Redesigning a minibinder against the manganese transport regulator

The surface that this binder covers on the manganese transport regulator is mostly helical, with a short stretch of loop, and it mixes charged, polar and hydrophobic side chains. The binder is a helical miniprotein of 89 residues. All structures and outcomes here are computed, and none has been confirmed by experiment.

Target sequence: MEKLSAAMENYLKTIYSICRFNTMTHVSEIAAKMNLSKASVCRATDILSDKGLSRKDKYRDLSFTAEGLYQAELISNKYDIIQTFLNEVLDVDPSVAEKDACSFEHSISLKSLQSMKHCIKNNKMDETVRKKSEQF

Starting binder sequence: MKEEKIEEIEKELEELKKEDLDVKSKALVAALNRALDVIELSDDEEERRETIDHVYQKLKEALEEEGVDKKRLEKFEKIFEKLVEVYEE

Backbone model:
């Protein structure tokens, strides 16, 4: 798969967040969530469809293809790991951590993500041990 | 042990990633891997529950498709069952 632009990956992540219980979304929902014009979203979703990542019906309802869902799962997982690391390990404010995670997710290496996961796990273990020892 | 179940799930998912998977199977592996990470790493119970529901829905959709690789789908189902056990502990 050719590497997607940062903008396209942000669209995939946003569509994924909307579609968790529904199989479809609409350009207006995406535009509202991203605070963008319907025209911009319509062109972006046309690009996603041309790349084989989504499908549109004649009512402009959008759904993922299997490839689109695969890519959305990957980018959403990267986002979750980075956001959690910044917030819980580095104590970055949640709103800042979300913004920075959106910026980093497009370029971060798998090795860096794996290291972040280990730091998060170790941080949770360390907090548990620390709380128990503080009670005595 | 919950930690032993997590390690077992991780190993099984890594082994599946080494197979020559079709795109639908790749999406299921990615969904299961993400769900494990969310359950392990997130303190947000709503997020944890929604992640389980998401994987359940995708697995249910895969079961209803014609021509599905039933042996591979059984592997995904067993991994999901372990994931639910981890979530409920």
């Amino acid at each position: 798969m050719e590497k997607l632009s940062a903008a396209m990956e942000n669209y995939l992540k946003t569509i994924y967040s909307i579609c968790r219980f529904n199989t479809m979304t609409h350009v207006s929902e995406i535009a509202a969530k991203m605070n963008l014009s319907k025209a911009s979203v319509c062109r972006a979703t046309d690009i996603l469809s041309d790349k084989g990542l989504s499908r549109k019906d004649k009512y402009r309802d959008l759904s993922f293809t299997a490839e689109g869902l695969y890519q959305a799962e990957l980018i959403s997982n990267k986002y979750d790991i980075i956001q959690t690391f910044l917030n819980e390990v580095l104590d970055v404010d949640p709103s800042v951590a979300e913004k920075d995670a959106c910026s980093f997710e497009h370029s971060i290496s798998l090795k860096s993500l794996q290291s972040m996961k280990h730091c998060i796990k170790n941080n949770k273990m360390d907090e548990t041990v620390r709380k128990k020892s503080e009670q005595f | 042990m919950k930690e032993e179940k997590i390690e077992e799930i991780e190993k099984e998912l890594e082994e599946l990633k080494k197979e020559d998977l079709d795109v639908k199977s790749k999406a299921l592996v990615a969904a299961l891997n993400r769900a494990l990470d969310v359950i392990e790493l997130s303190d947000d119970e709503e997020e944890r529950r929604e992640t389980i529901d998401h994987v359940y829905q995708k697995l249910k959709e895969a079961l209803e498709e014609e021509g599905v690789d039933k042996k591979r789908l059984e592997k995904f189902e067993k991994i999901f069952e372990k994931l639910v056990e981890v979530y409920e502990e």

Each step makes substitutions in the running best, initially the starting binder, and is compared with it.

1. What happens with Glu7Asp/Glu40Met, given that binder Glu7 has no lasting target contact and Glu40 forms a salt bridge with target Lys121? The pair is predicted to impair binding and is dropped. The variant cannot be placed reliably on the target. Losing the charge pair is a plausible cause, although a shorter side chain at position 7 might also affect the binder's first helix.

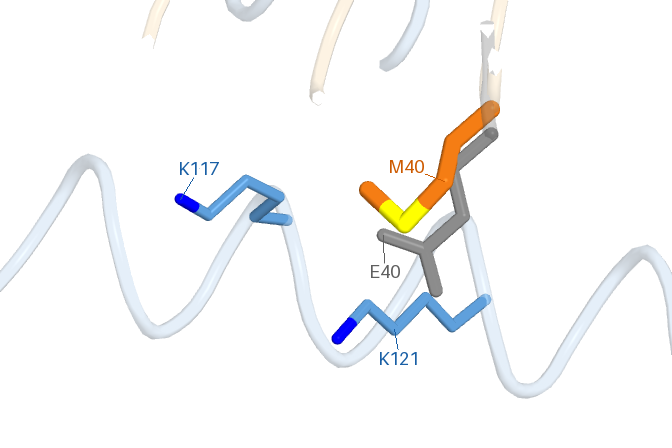
Glu40Met near target Lys117 and Lys121, with the old side chain in gray, the new one in orange and target residues in blue. Here and below, any dashes link polar atoms that lie close in one sampled model; the text goes by what most predictions agree on, which may be fewer bonds.

2. Binder Arg34, in helix 2, hydrogen-bonds to target Tyr16, lies against Ser76 and Asn77, and pairs with Asp80. Binder Glu40 pairs with target Lys121, while binder Glu61 grazes target Thr23. How does Arg34Glu/Glu40Asp/Glu61Leu fare? It underperforms severely in silico, so the starting design stays. No dependable binding geometry emerges, but a negative charge at position 34 would be expected to repel Asp80.

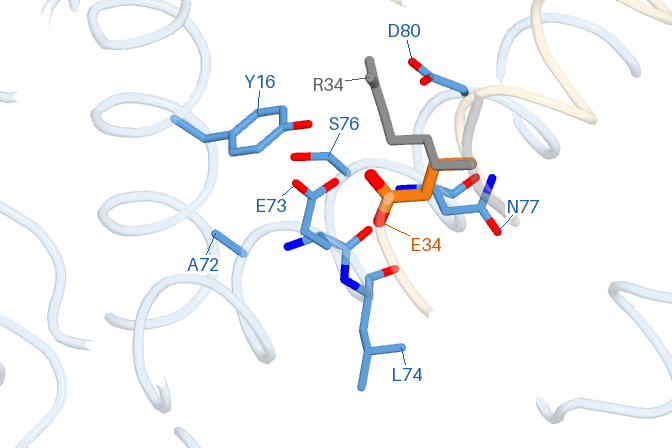
Arg34Glu overlaid on the earlier design's pose, near target Tyr16, Glu73, Asn77 and Asp80.

3. What does Leu41Ile/Lys58Arg do, when binder Leu41 in helix 2 rests against target Lys117, Ile120 and Lys121, and binder Lys58 in helix 3 touches target Leu69? It is predicted to improve binding greatly and becomes the running best. Ile41 meets target Ile81 and Ile120 and keeps a backbone hydrogen bond to Lys124, while Arg58 still touches Leu69. Binder Arg34 lets go of target Tyr16. The β-branched isoleucine may fit this hydrophobic patch better, though neither substitution is tested alone.

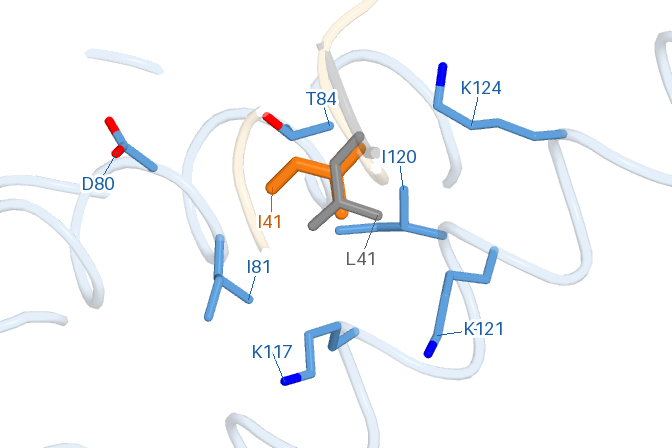
Leu41Ile among target Ile81, Thr84, Lys117, Ile120 and Lys121.

4. Binder Ala31 touches target Glu73, and binder Asp43, in a loop, pairs with target Lys124 while sitting near the similarly charged Glu88. What follows from Ala31Met/Asp43Asn? The pair is predicted to stabilize the complex and is carried forward. Met31 stays against Glu73, and Asn43 hydrogen-bonds to both Glu88 and Lys124. A neutral amide probably relieves repulsion while preserving polar contact, and the larger methionine may also contribute.

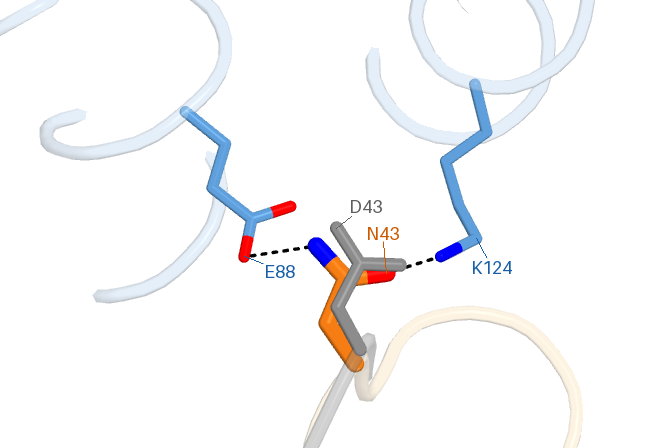
Asp43Asn with target Glu88 and Lys124.

5. How does the complex respond to Glu8Lys/Val38Lys, where binder Glu8 has no regular partner on the target and Val38 only brushes target Asp80? The change is predicted to be neutral and is not kept. Lys8 finds no partner either, but Lys38 forms a salt bridge with Asp80. The cost of stripping water from the charges and ordering a flexible lysine may offset their attraction.

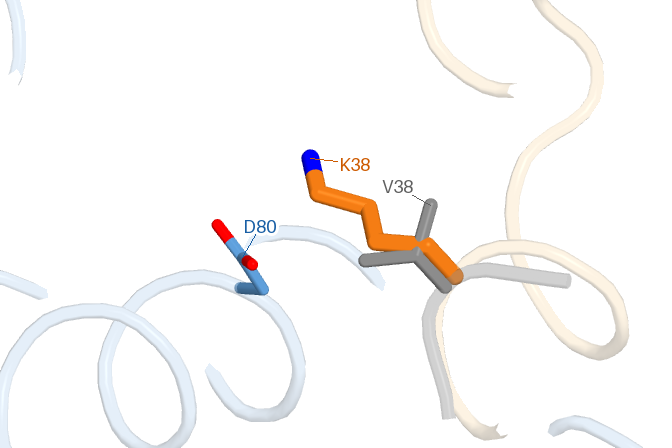
Val38Lys beside target Asp80.

6. Binder Val23 sits against target Ala66 and Glu67, and binder Arg34 now pairs with both target Glu73 and Asp80. What should we expect of Val23Lys/Arg34Leu? This variant is predicted to bind far more weakly and is discarded. Its position on the target is uncertain. Leucine can form neither salt bridge, which is a likely reason, though replacing Val23 may add to the loss.

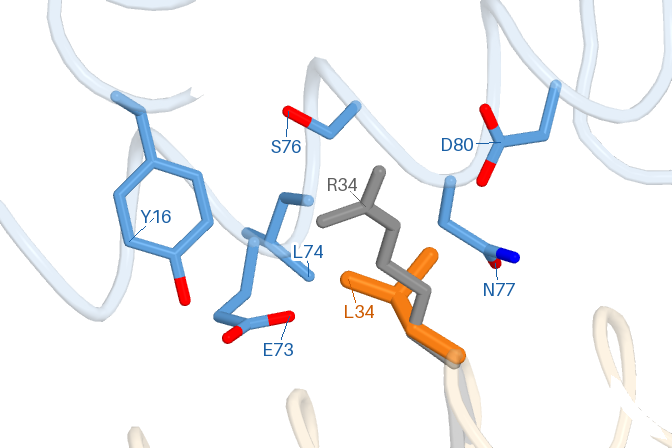
Arg34Leu superimposed on the earlier pose, with target Glu73, Ser76, Asn77 and Asp80.

7. Binder Asn33 and Asp37 both hydrogen-bond to target Asn77, and Asp37 also forms a salt bridge with target Lys117. Where does Asn33Leu/Asp37Trp lead? It is predicted to be strongly deleterious, and the running best stands. Trp37 spreads over target Ile81, Lys117, Ile120 and Lys121, while Leu33 makes no lasting contact. The links from binder Arg34 to target Glu73 and from binder Ile41 to target Ile81 disappear. Added bulk apparently disturbs its neighbors without making up for the lost polar bonds.

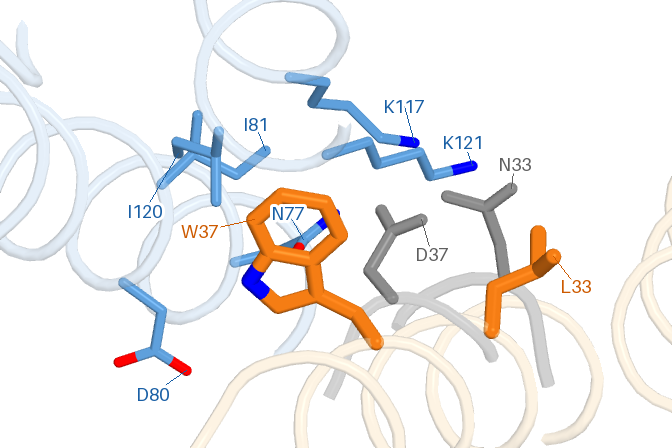
Asp37Trp and Asn33Leu near target Asn77, Ile81, Lys117 and Ile120.

8. What comes of Ala27Leu/Ile41Met, with binder Ala27 lying against target Leu69 and Tyr70, and binder Ile41 against target Ile81, Thr84 and Ile120? The pair is predicted to destabilize the complex severely and is left behind. There is no trustworthy structure to inspect. Leucine may be too large for the space alanine occupies, and flexible methionine may fit less snugly than isoleucine.

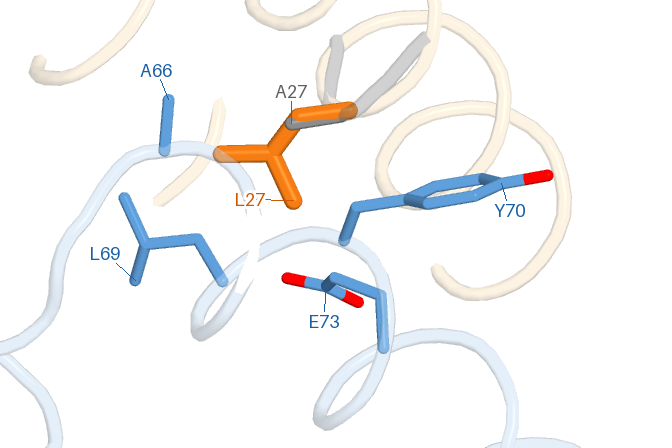
Ala27Leu laid onto the earlier pose, beside target Ala66, Leu69, Tyr70 and Glu73.

9. Binder Glu3, Val38 and Gln57 only skim target Met125, Asp80 and Phe21, respectively. How does Glu3Met/Val38Lys/Gln57Phe compare? It outperforms the running best in silico and replaces it. Met3 has no settled contact, Lys38 again pairs with Asp80, and Phe57 lies along the target loop at Arg20, Phe21 and Asn22. Binder Glu61 also gains a hydrogen bond to target Thr23. Since Val38Lys belongs to the neutral pair in step 5, the aromatic ring is the likeliest contributor, though it is not isolated.

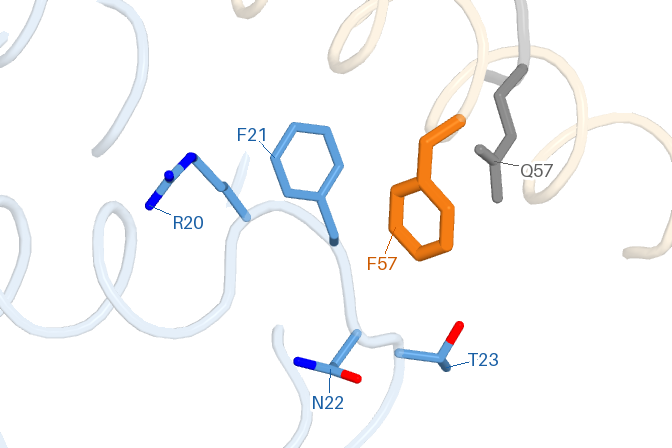
Gln57Phe with target Arg20, Phe21, Asn22 and Thr23.

10. With binder Ile41 on target Ile81, Thr84 and Ile120, and binder Phe57 on the target loop, what is the effect of Ile41Phe/Phe57Gln? The variant is predicted to bind more weakly and is set aside. Phe41 trades Ile81 and Thr84 for target Lys117 and Lys121, much like the original leucine, and Gln57 has no steady hold on the loop. Either loss of packing could account for the result.

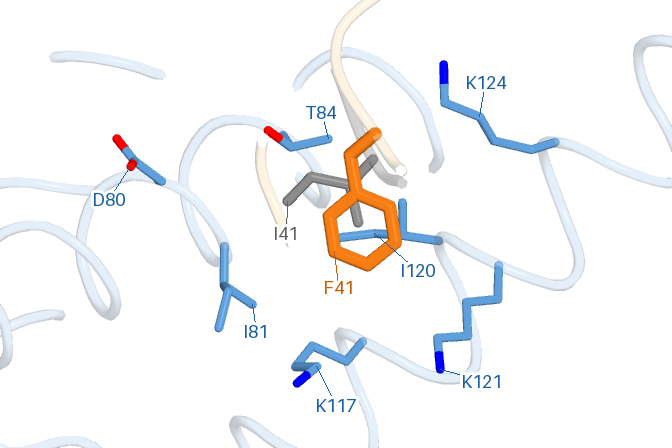
Ile41Phe among target Ile81, Thr84, Lys117, Ile120 and Lys121.

11. Binder His54, in helix 3, hydrogen-bonds to target Tyr16 and nestles against it, Arg20 and Phe21. One turn away, binder Phe57 covers target Arg20 through Asn22. What does His54Asn/Phe57Trp bring? It is predicted to impair binding and is not adopted. Asn54 retains only the hydrogen bond, and Trp57 touches only Phe21. This suggests that the patch rewards rings of matching shape more than sheer size.

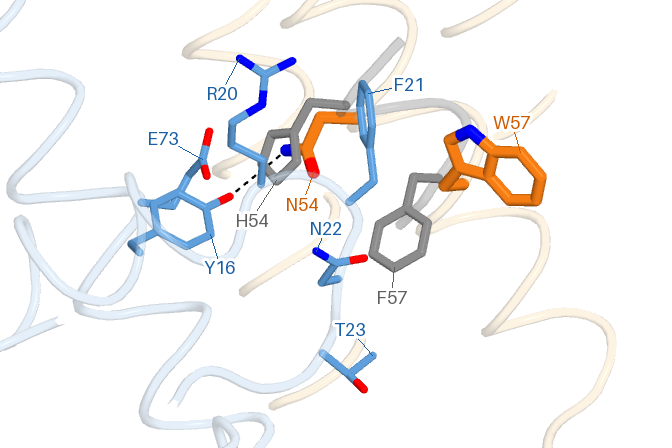
His54Asn and Phe57Trp near target Tyr16, Arg20, Phe21 and Asn22.

12. Binder Met31 now touches target Leu69 and Glu73, binder Asn33 just reaches target Asn77, and binder Phe57 lines the target loop. How does Met31Phe/Asn33Gln/Phe57Glu turn out? The combination is predicted to be deleterious, leaving the running best unchanged. Phe31 keeps only Glu73, Gln33 grazes target Lys117, and Glu57 keeps only target Phe21. Thinner packing may be responsible, along with the loss of bonds from binder Lys38 to target Asp80 and binder His54 to target Tyr16.

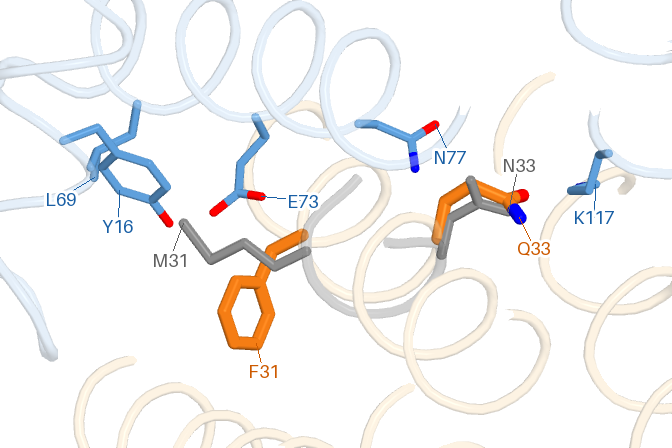
Met31Phe and Asn33Gln with target Leu69, Glu73, Asn77 and Lys117.

13. Binder Asp37 bonds to target Asn77 and Lys117, binder Arg58 lightly touches the region around target Tyr16 and Leu69, and binder Glu61 hydrogen-bonds to target Thr23. What results from Asp37Ser/Arg58Tyr/Glu61Asp? It underperforms in silico and is dropped. Ser37 keeps the Asn77 bond but has no charge for Lys117, Tyr58 rests on Leu69, and the shorter Asp61 loses Thr23. The missing polar contacts probably outweigh the new packing.

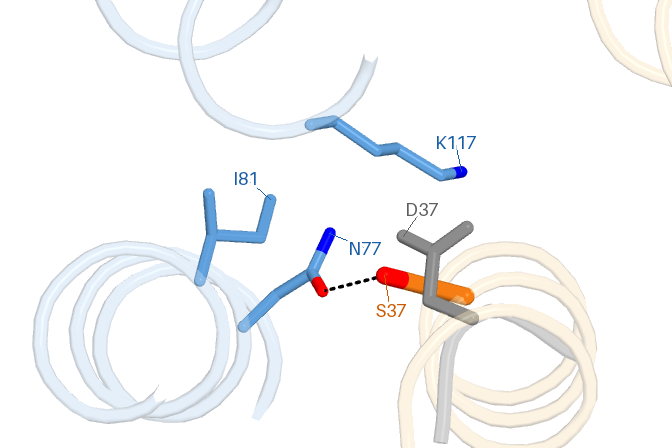
Asp37Ser near target Asn77, Ile81 and Lys117.

14. What about Arg34Ile/Glu50Leu, when binder Arg34 pairs with target Glu73 and Asp80, and binder Glu50 with target Arg20? These substitutions are predicted to destabilize the complex greatly, and neither is kept. No convincing bound arrangement appears. Removing complementary charges from two helices at once is the likely cause.

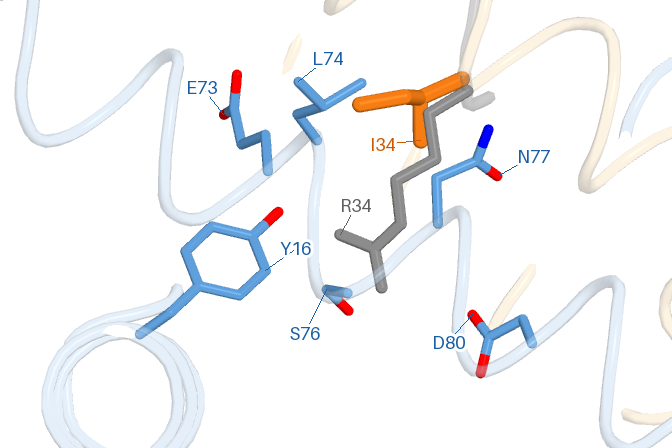
Arg34Ile overlaid on the earlier pose, near target Glu73, Ser76, Asn77 and Asp80.

15. Binder Val23 contacts target Ala66 and Glu67, binder Met31 meets target Leu69 and Glu73, and binder His54 engages target Tyr16, Arg20 and Phe21. How does Val23Lys/Met31His/His54Val perform? It is predicted to bind more weakly, so the running best holds. Lys23 hardly reaches its neighbors, His31 hydrogen-bonds to Glu73 but leaves Leu69, and Val54 touches only Phe21. Reduced packing at all three sites plausibly costs more than the new bond supplies.

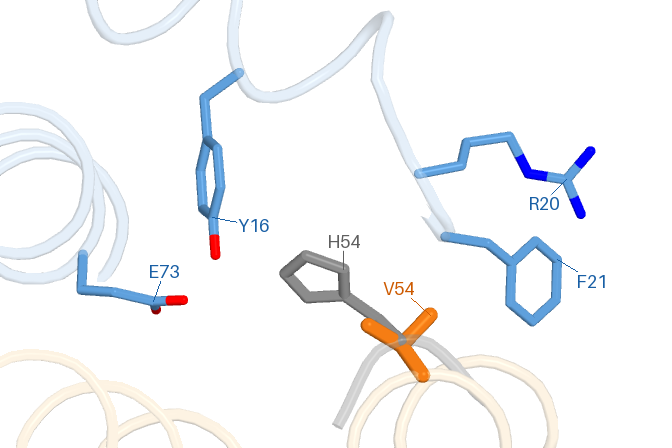
His54Val with target Tyr16, Arg20, Phe21 and Glu73.

16. Given that binder Asn33 brushes target Asn77 and binder Glu61 hydrogen-bonds to target Thr23, what does Asn33Arg/Glu61Leu do? The pair is predicted to be neutral and is not carried forward. Arg33 sits near the positive target Lys117, Leu61 rests against Thr23, and binder Glu40 and Ser42 gain backbone hydrogen bonds to target Lys124. Both positions may be tolerant, or gains and losses may cancel.

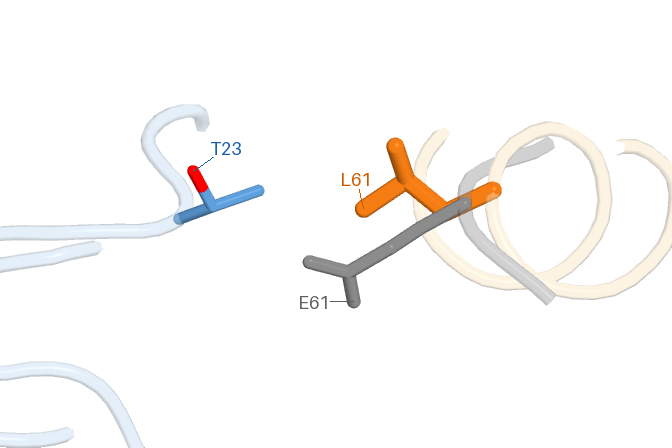
Glu61Leu beside target Thr23.

17. Binder Lys24 touches target Ala66, binder Arg34 pairs with target Glu73 and Asp80, and binder Asp37 holds target Asn77 and Lys117. What happens with Lys24Met/Arg34His/Asp37His? It is predicted to impair binding severely and is discarded. The bound geometry is too uncertain to read, but histidine is mostly uncharged at neutral pH and is unlikely to sustain either residue's salt bridges.

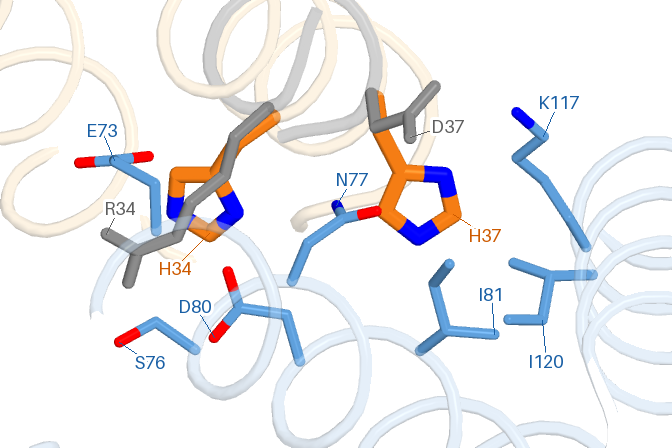
Arg34His and Asp37His superimposed on the earlier pose, with target Glu73, Asn77, Asp80 and Lys117.

The overall best is the design from step 9. It carries Glu3Met/Ala31Met/Val38Lys/Leu41Ile/Asp43Asn/Gln57Phe/Lys58Arg, has a confidently modelled interface, and is predicted to bind far more tightly than the starting binder.

Final binder sequence: MKMEKIEEIEKELEELKKEDLDVKSKALVAMLNRALDKIEISNDEEERRETIDHVYFRLKEALEEEGVDKKRLEKFEKIFEKLVEVYEE

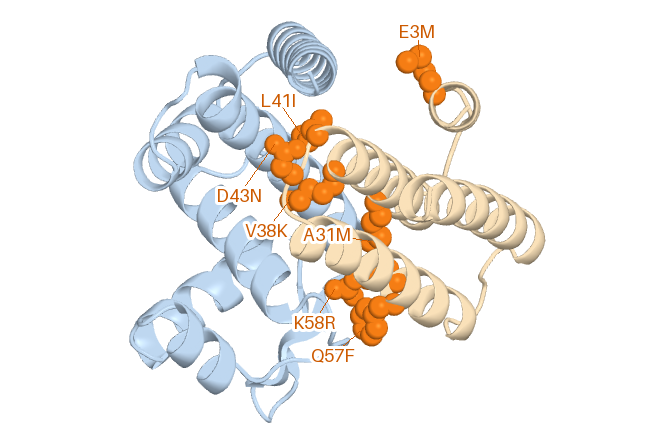
The final complex, with the target in pale blue, the binder in pale orange and side chains that differ from the start as orange spheres.

Against this target, the predictions favor complementary charges along the binder's second helix: arginine at 34 for target Glu73 and Asp80, and aspartate at 37 for target Lys117 and Asn77. Every variant replacing either underperforms in silico, always severely for Arg34, although each also carries other substitutions. The salt bridge from binder Lys38 has no clear benefit of its own.

Around this polar center, the predictions favor closely fitted side chains. These are isoleucine at 41 against target Ile81, Thr84 and Ile120, histidine at 54 against target Tyr16, and phenylalanine at 57 on the loop around target Phe21. Methionine at 31 and a neutral asparagine at 43, between target Glu88 and Lys124, are favored as a pair. On weaker evidence, binder positions 23 and 27 are best left small and nonpolar.

The predictions argue against removing the central charges, crowding positions 27 and 37 with large hydrophobic groups, and assuming that a bigger ring at 31, 41 or 57 will pack better.